This site on the histidine biosynthesis bifunctional protein HisIE poses a problem of mixed chemistry. Hydrophobic side chains from a helix and nearby strands lie among charged residues and a polar loop, so a binder has to cover greasy surface without stranding polar groups. The binder here is a nanobody, numbered sequentially along its chain, as is the target. Every structure and binding effect described is a computer prediction, not a measurement.

Target sequence: MVVPVVVQDMHTKEVLIVAYANEEALLETFKRGEAVFYSTSRNELWHKGATSGDILAVIEVRVNCEQNSLLYLVQPQGQGACHTKNSDGSYRSSCYYRSINSAGELRLVQ

Starting nanobody: QVQLVESGGGLVQAGGSLRLSCAASGRTFSILYMGWFRQAPGKERESVAAISVLNGKTHYADSVKGRFTISRDNSKNTVYLQMNSLKPEDTAVYYCAALSIFFSSGSILREYWGQGTQVTVSS

The two are predicted to dock like this:
Amino acid sequence: MVVPVVVQDMHTKEVLIVAYANEEALLETFKRGEAVFYSTSRNELWHKGATSGDILAVIEVRVNCEQNSLLYLVQPQGQGACHTKNSDGSYRSSCYYRSINSAGELRLVQ
Amino acid sequence: QVQLVESGGGLVQAGGSLRLSCAASGRTFSILYMGWFRQAPGKERESVAAISVLNGKTHYADSVKGRFTISRDNSKNTVYLQMNSLKPEDTAVYYCAALSIFFSSGSILREYWGQGTQVTVSS
Repeated sequence: MVVPVVVQDMHTKEVLIVAYANEEALLETFKRGEAVFYSTSRNELWHKGATSGDILAVIEVRVNCEQNSLLYLVQPQGQGACHTKNSDGSYRSSCYYRSINSAGELRLVQ
Repeated sequence: QVQLVESGGGLVQAGGSLRLSCAASGRTFSILYMGWFRQAPGKERESVAAISVLNGKTHYADSVKGRFTISRDNSKNTVYLQMNSLKPEDTAVYYCAALSIFFSSGSILREYWGQGTQVTVSS
């Protein structure tokens, strides 16, 4: 059983990514002080940034009122929470970098 | 499931000491915090002390700081509350509690409670 995890930058308050956690992933997150997720596609724990160095230090874990989702308040330790890059080669701070306007167009949020 | 069993309550004179124990059994690997709450007659239950199972960090209510010490024996899954310099206002039923990871429909975290142990401090 997994629950969704919203990841938010502790300082900017920007929502960075959404991922999933099982019990083991949440326990490992508390043990490490770093975000650990559960990959439903790989059926394994995913220690965010363990290879790339883009680790998310977890400052606080919150649970919603229905107890069916988690919020990780994080301080990113690397170049960004998202592995995609802007046109200038900089890493995107968030995977939520596009909006849908009333005309049905995708536009960069910047 | 987690079960909590308290012991060590009783009657003590003001200025005296007591040591409460709380033994956890069952799914103890998922416990994040253990602690003590108390409830005096006619009052709301209040937090007294808590300890993180993972890093040992402690927290105390202002009313007990300097007099009470919470500690944990990791090998026995047991938490202790050393209560020194007891006052009549410390008289209450003391409850052990644990906060555990437990995923089910509508649950991520679950609180477990002991049955309570009476502490009576006479003047």

At the start, the nanobody's CDR3 lays I101 and F103 against the target helix carrying E23, L26 and L27. Its I108 sits among target V3, V63, L70 and the Q67–S69 loop, while S107, I108 and L109 hydrogen-bond with target Q67. In CDR1, R27 forms a salt bridge with target E23. Nanobody L32 (CDR1) and L54 (CDR2) rest on target F30.

Substitutions always refer to the nanobody. Each variant is built on and compared with the incumbent, the best design so far.

## Variant 1

With F103N and I108V, computed binding goes down sharply. F103 had covered target M1, V3, N22, E23 and L26, and I108 the neighbouring hydrophobic patch. No reliable pose emerges, plausibly because both contacts lose nonpolar bulk at once.

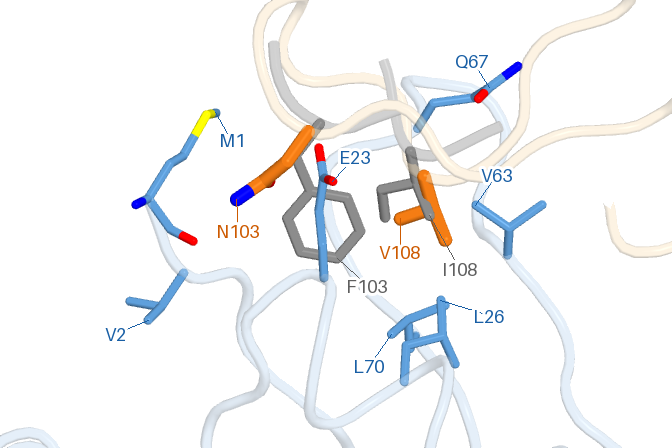
F103N and I108V overlaid on the earlier pose near target E23, L26 and V63, with old side chains gray, new ones orange and target residues blue. Dashes in these pictures mark polar contacts in a single prediction; some don't hold up in repeat predictions, and the text doesn't count them.

## Variant 2

L54A with N55R, both in CDR2, is predicted to bind better and becomes the incumbent. The smaller residue 54 trades target F30 for K31. Where N55 had no steady partner, arginine hydrogen-bonds to the backbone of target R32. Its reach may help, though the two effects cannot be separated.

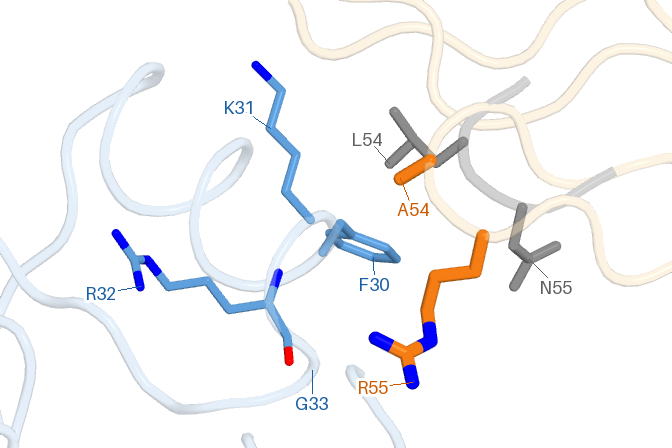
L54A and N55R beside target F30, K31 and R32.

## Variant 3

R55W with G106H scores level with the incumbent and is not kept. Tryptophan lies along target K31, R32 and G33, shifting the hydrogen bond to K31's backbone. Residue 106 still only grazes the target, and nanobody S107 loses its backbone bond to Q67. Gains and losses may cancel.

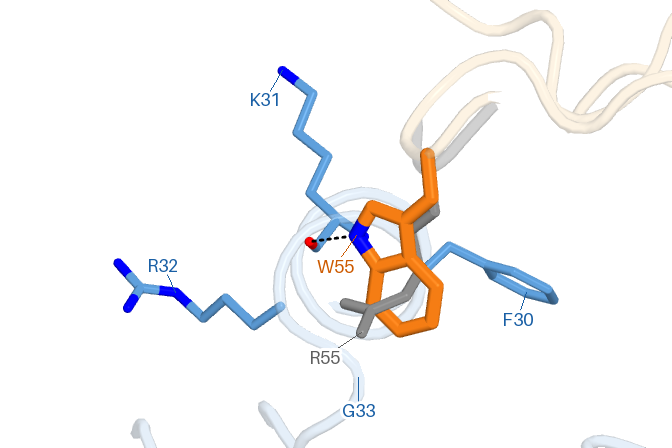
R55W beside target K31, R32 and G33.

## Variant 4

S104A and S105Q leave computed binding essentially unchanged, so the incumbent stays. Both CDR3 positions merely brush target M1 before and after, which probably explains the tolerance.

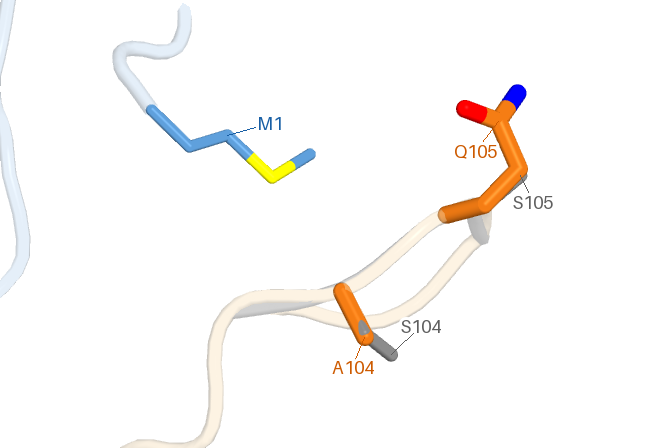
S104A and S105Q near target M1.

## Variant 5

F103T with I108A is predicted to bind far worse. As in variant 1, no dependable pose is found. Threonine and alanine are presumably too short to cover the target surface around V3, L26 and V63.

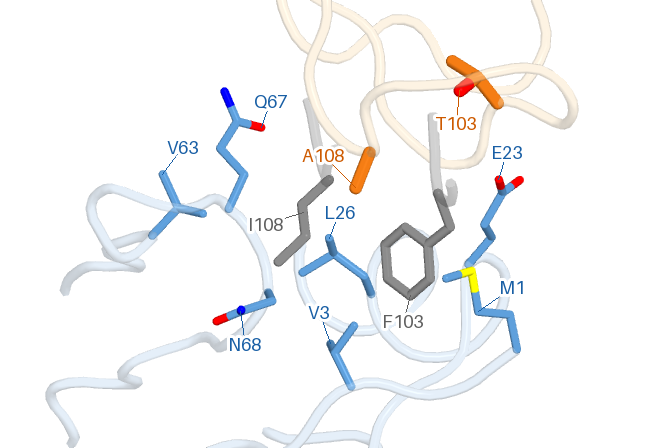
F103T and I108A overlaid on the earlier pose near target V3, L26 and V63.

## Variant 6

F103D with L109V scores far below the incumbent. Aspartate keeps none of the ring's contacts, and a carboxylate likely suits neither hydrophobic target L26 nor acidic E23. V109 gains target V63 and nanobody F102 meets N22 and E23, while S107 loses its bond to Q67.

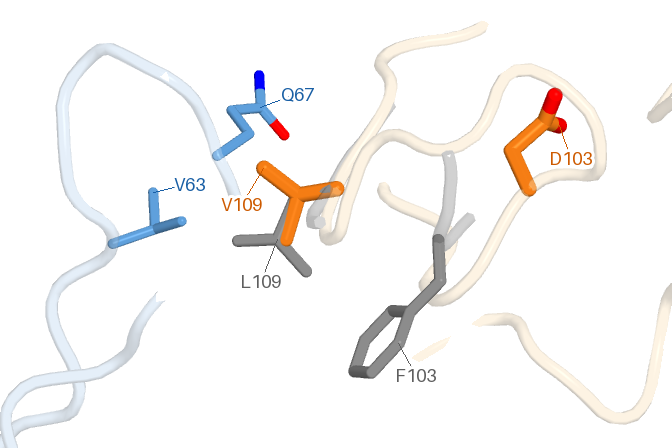
F103D and L109V with target V63 and Q67, the old binder overlaid on the new pose.

## Variant 7

Computed binding drops steeply with R27H and I101W. The modelled pose is too uncertain to read. Mostly neutral histidine is a poor replacement in the salt bridge to target E23, and tryptophan may be too large for isoleucine's place against E23, L26 and L27.

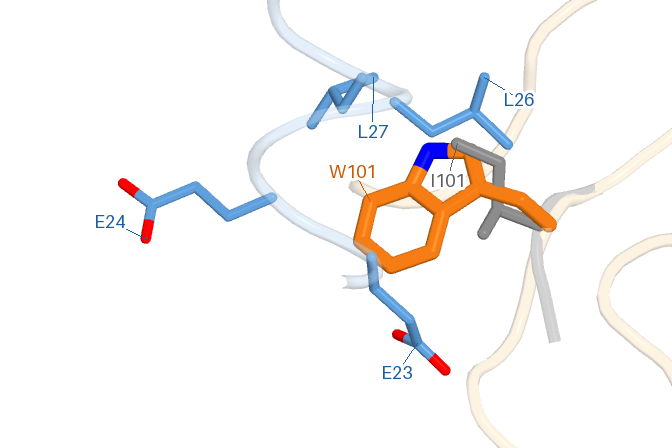
I101W overlaid on the earlier pose near target E23, L26 and L27.

## Variant 8

I101V with L109F scores above the incumbent and replaces it. Valine retains isoleucine's contacts with the helix. L109 offered only a backbone hydrogen bond to target Q67; phenylalanine keeps that and reaches target L26, F30, V63 and L70. Nanobody F103 also picks up target A21. Filling the hydrophobic space between helix and strands is a likely explanation, although valine may contribute.

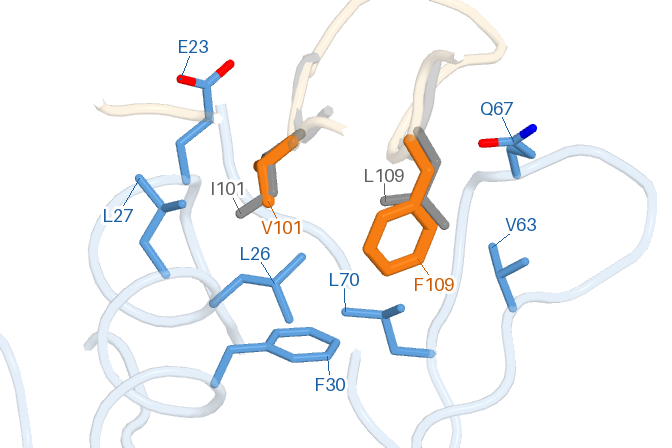
I101V and L109F among target L26, F30, V63 and L70.

## Variant 9

S104D with I108S is predicted to bind much worse, and no trustworthy pose results. Since position 104 hardly met the target, suspicion falls on putting a small polar serine where isoleucine covered target V3, V63 and L70. The added charge could also matter.

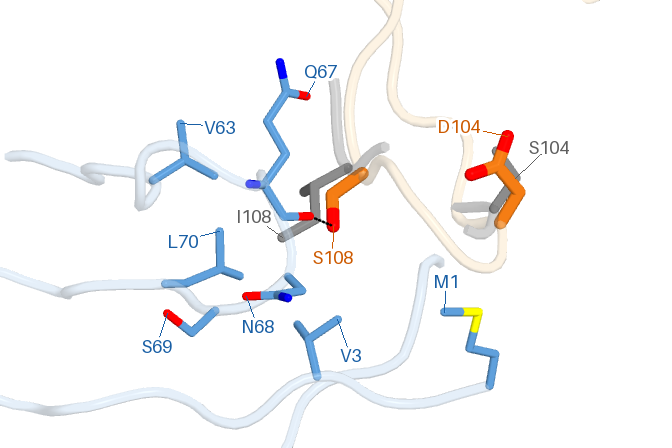
S104D and I108S near target M1, V3, V63 and L70.

## Variant 10

R27Y and V101Q send computed binding far down. Tyrosine loses the salt bridge to target E23. Glutamine still touches L26 and L27 and bonds to E23's backbone, but nanobody F103 loses its own bond to E23 and its contact with A21, and I108 leaves V63. A new hydrogen bond apparently cannot offset this disruption.

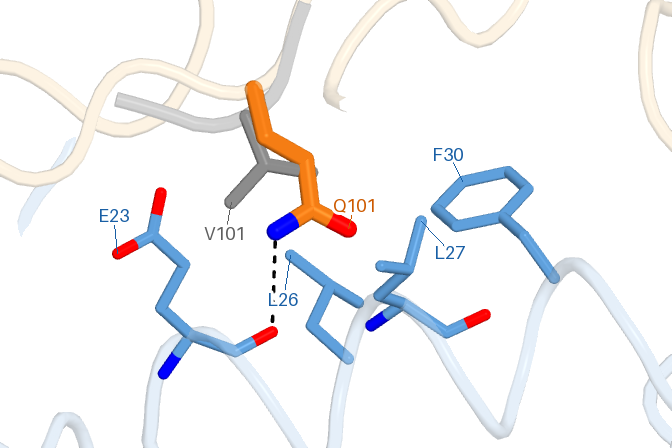
V101Q against target E23, L26 and L27.

## Variant 11

R55H with F102N is predicted to bind about as well as the incumbent, which stays. R55 only skims the target in the current model, whereas histidine bonds to the backbone of target F30 and K31. Residue 102 remains marginal beside target E23. Position 55 seems to accept several hydrogen-bond donors.

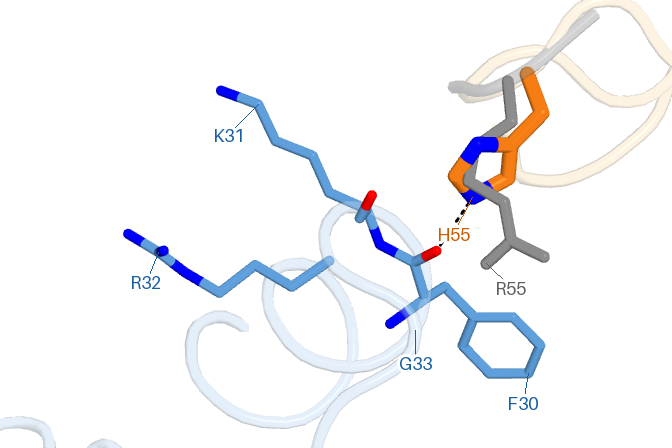
R55H beside target F30 and K31.

## Variant 12

G106E with F109M scores below the incumbent. Methionine preserves the backbone bond to target Q67 but loses the ring's packing against L26, F30, V63 and L70, suggesting that hydrophobicity needs the appropriate shape. Glutamate 106 makes little contact, though its proximity to acidic target E66 may hurt.

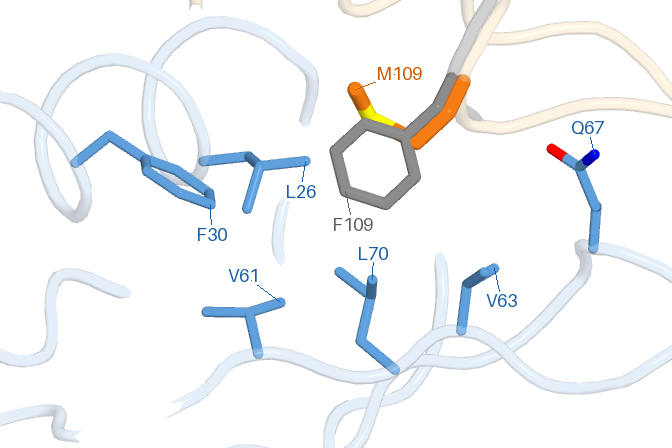
F109M among target L26, F30, V63 and L70.

## Variant 13

For V101L with F109L, computed binding goes down heavily and the pose becomes uncertain. This sequence differs from variant 2, which had a defined interface, only by leucine instead of isoleucine at 101. Beyond the lost ring, then, the target helix appears to prefer a β-branched side chain there.

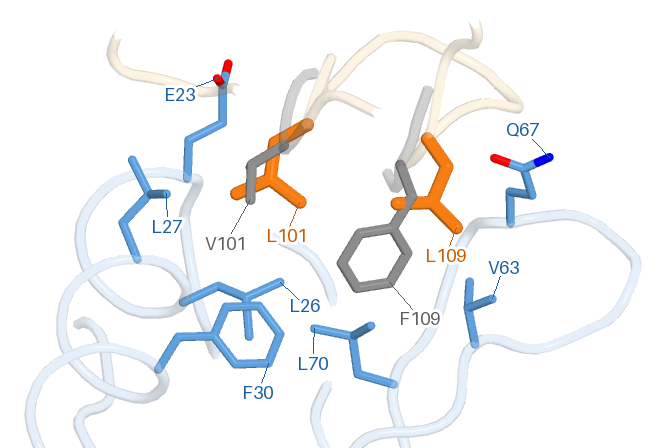
V101L and F109L near target L26, L27, F30 and V63.

## Variant 14

R27K with I108V is predicted to bind worse. Lysine keeps the charge but makes no steady salt bridge to target E23. Valine retains target V3 and the backbone bond to Q67, yet loses V63, L70 and its packing against the loop. Both conservative substitutions give something up.

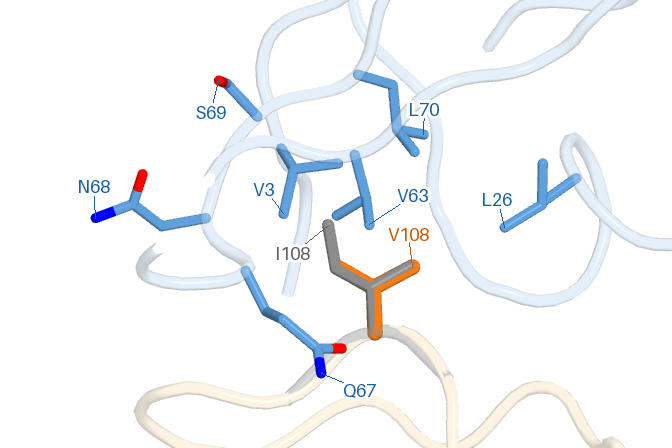
I108V near target V3, V63, Q67 and L70.

## Variant 15

With L32V and S52Q, computed binding goes up, and this becomes the incumbent. Valine in CDR1 stays on target F30. In CDR2, glutamine reaches F30's backbone, where serine had no lasting contact. Nanobody R55 settles against target K31 and R32, regaining its hydrogen bond, while F103 loses A21. A firmer hold on the helix end may explain the pair's gain.

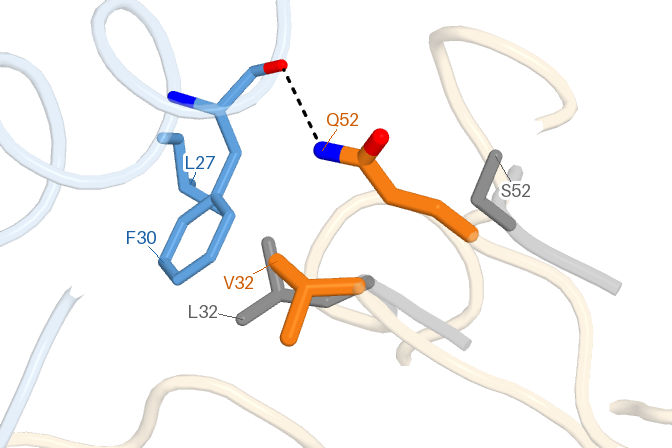
L32V and S52Q near target L27 and F30.

## Variant 16

S30D with S107E scores below the incumbent. Nanobody residue 30, formerly just brushing target L27, now places a negative charge near target E23, so repulsion is a reasonable inference. Residue 107 remains at the fringe of target Q67, and V101 gains target F30.

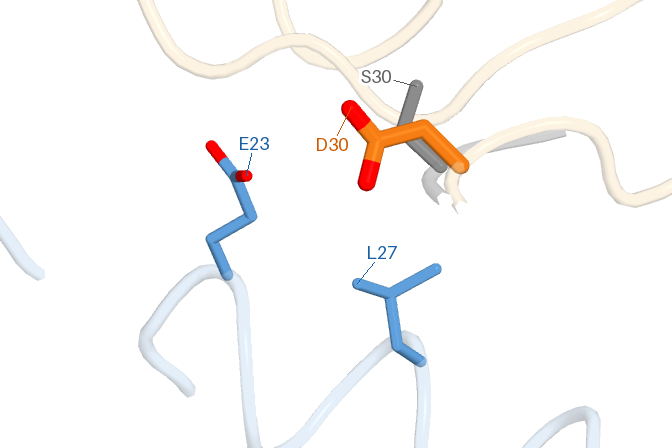
S30D near target E23 and L27.

## Variant 17

R27N with I108R is predicted to bind far worse. Asparagine loses the salt bridge. Arginine holds target V3 and Q67 but abandons V63 and L70, whose nonpolar surface probably disfavors its charge. Nanobody F29 also leaves target L27, and V101 exchanges target E23 for F30.

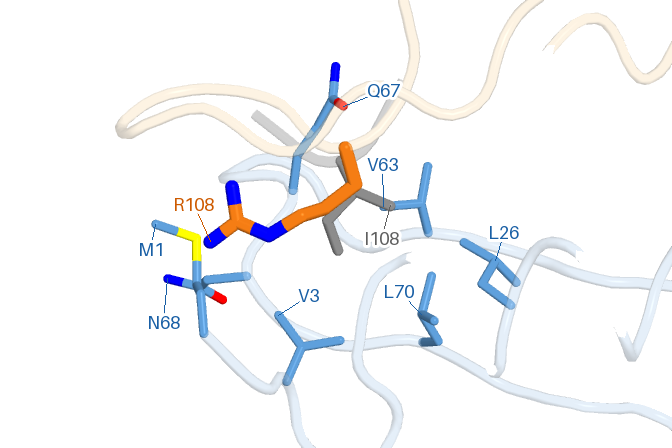
I108R near target V3, V63, Q67 and L70.

## Variant 18

I108V with F109W scores far below the incumbent. Valine loses target N68, S69 and L70. Tryptophan keeps F30 but loses L26, V63 and L70, perhaps because it is too wide to enter that space. Both backbone bonds to Q67 survive, and nanobody S107 adds another, so these bonds seem no substitute for packing.

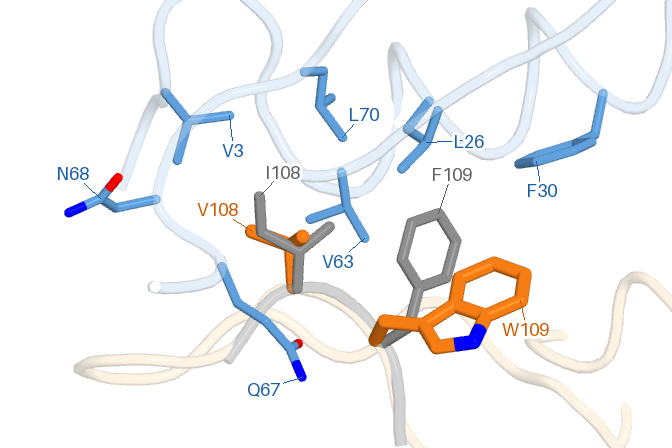
I108V and F109W near target F30, V63 and L70.

## Variant 19

Computed binding goes down with R27H and V101A. Histidine finds no steady partner, and alanine touches target L26 and L27 but no longer E23. The drop is milder than in variant 7, which also carried R27H, hinting that too little bulk at 101 costs less than too much, though the backgrounds differ.

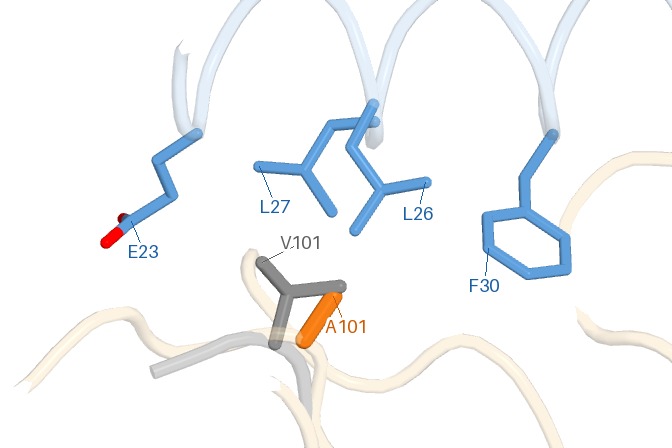
V101A against target E23, L26 and L27.

## The resulting design

The best design is variant 15, carrying L32V, S52Q, L54A, N55R, I101V and L109F. It is predicted to bind far better than the starting nanobody, with a confidently modelled interface.

Final nanobody: QVQLVESGGGLVQAGGSLRLSCAASGRTFSIVYMGWFRQAPGKERESVAAIQVARGKTHYADSVKGRFTISRDNSKNTVYLQMNSLKPEDTAVYYCAALSVFFSSGSIFREYWGQGTQVTVSS

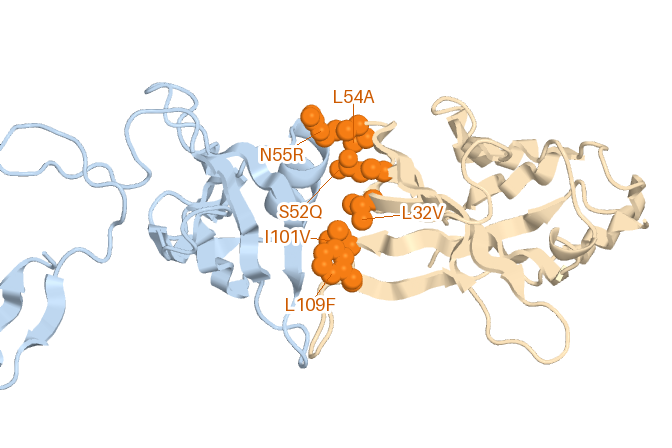
The final complex, with the target pale blue, the nanobody pale orange and side chains that differ from the start as orange spheres.

## What this target wants

The predictions favor a closely fitted hydrophobic CDR3: phenylalanine at 103 over target M1, V3 and L26, isoleucine at 108 against V3, V63 and L70, and phenylalanine at 109 between helix and strands. Position 101 suits a compact β-branched residue such as valine. Because substitutions came in pairs, these preferences are largely inferences.

Around that core, the models favor nanobody R27 paired with target E23, backbone bonds from 108 and 109 to target Q67, and CDR2 donors such as Q52 and R55 reaching the target backbone at F30–R32. Nanobody F29, V32 and Y33 add cover over target L27 and F30. Positions 55, 102 and 104–106 look more forgiving.

The predictions argue against small or polar residues at 103 and 108, tryptophan at 101 or 109, leucine at 101, replacing R27 even with lysine, and acidic side chains near target E23.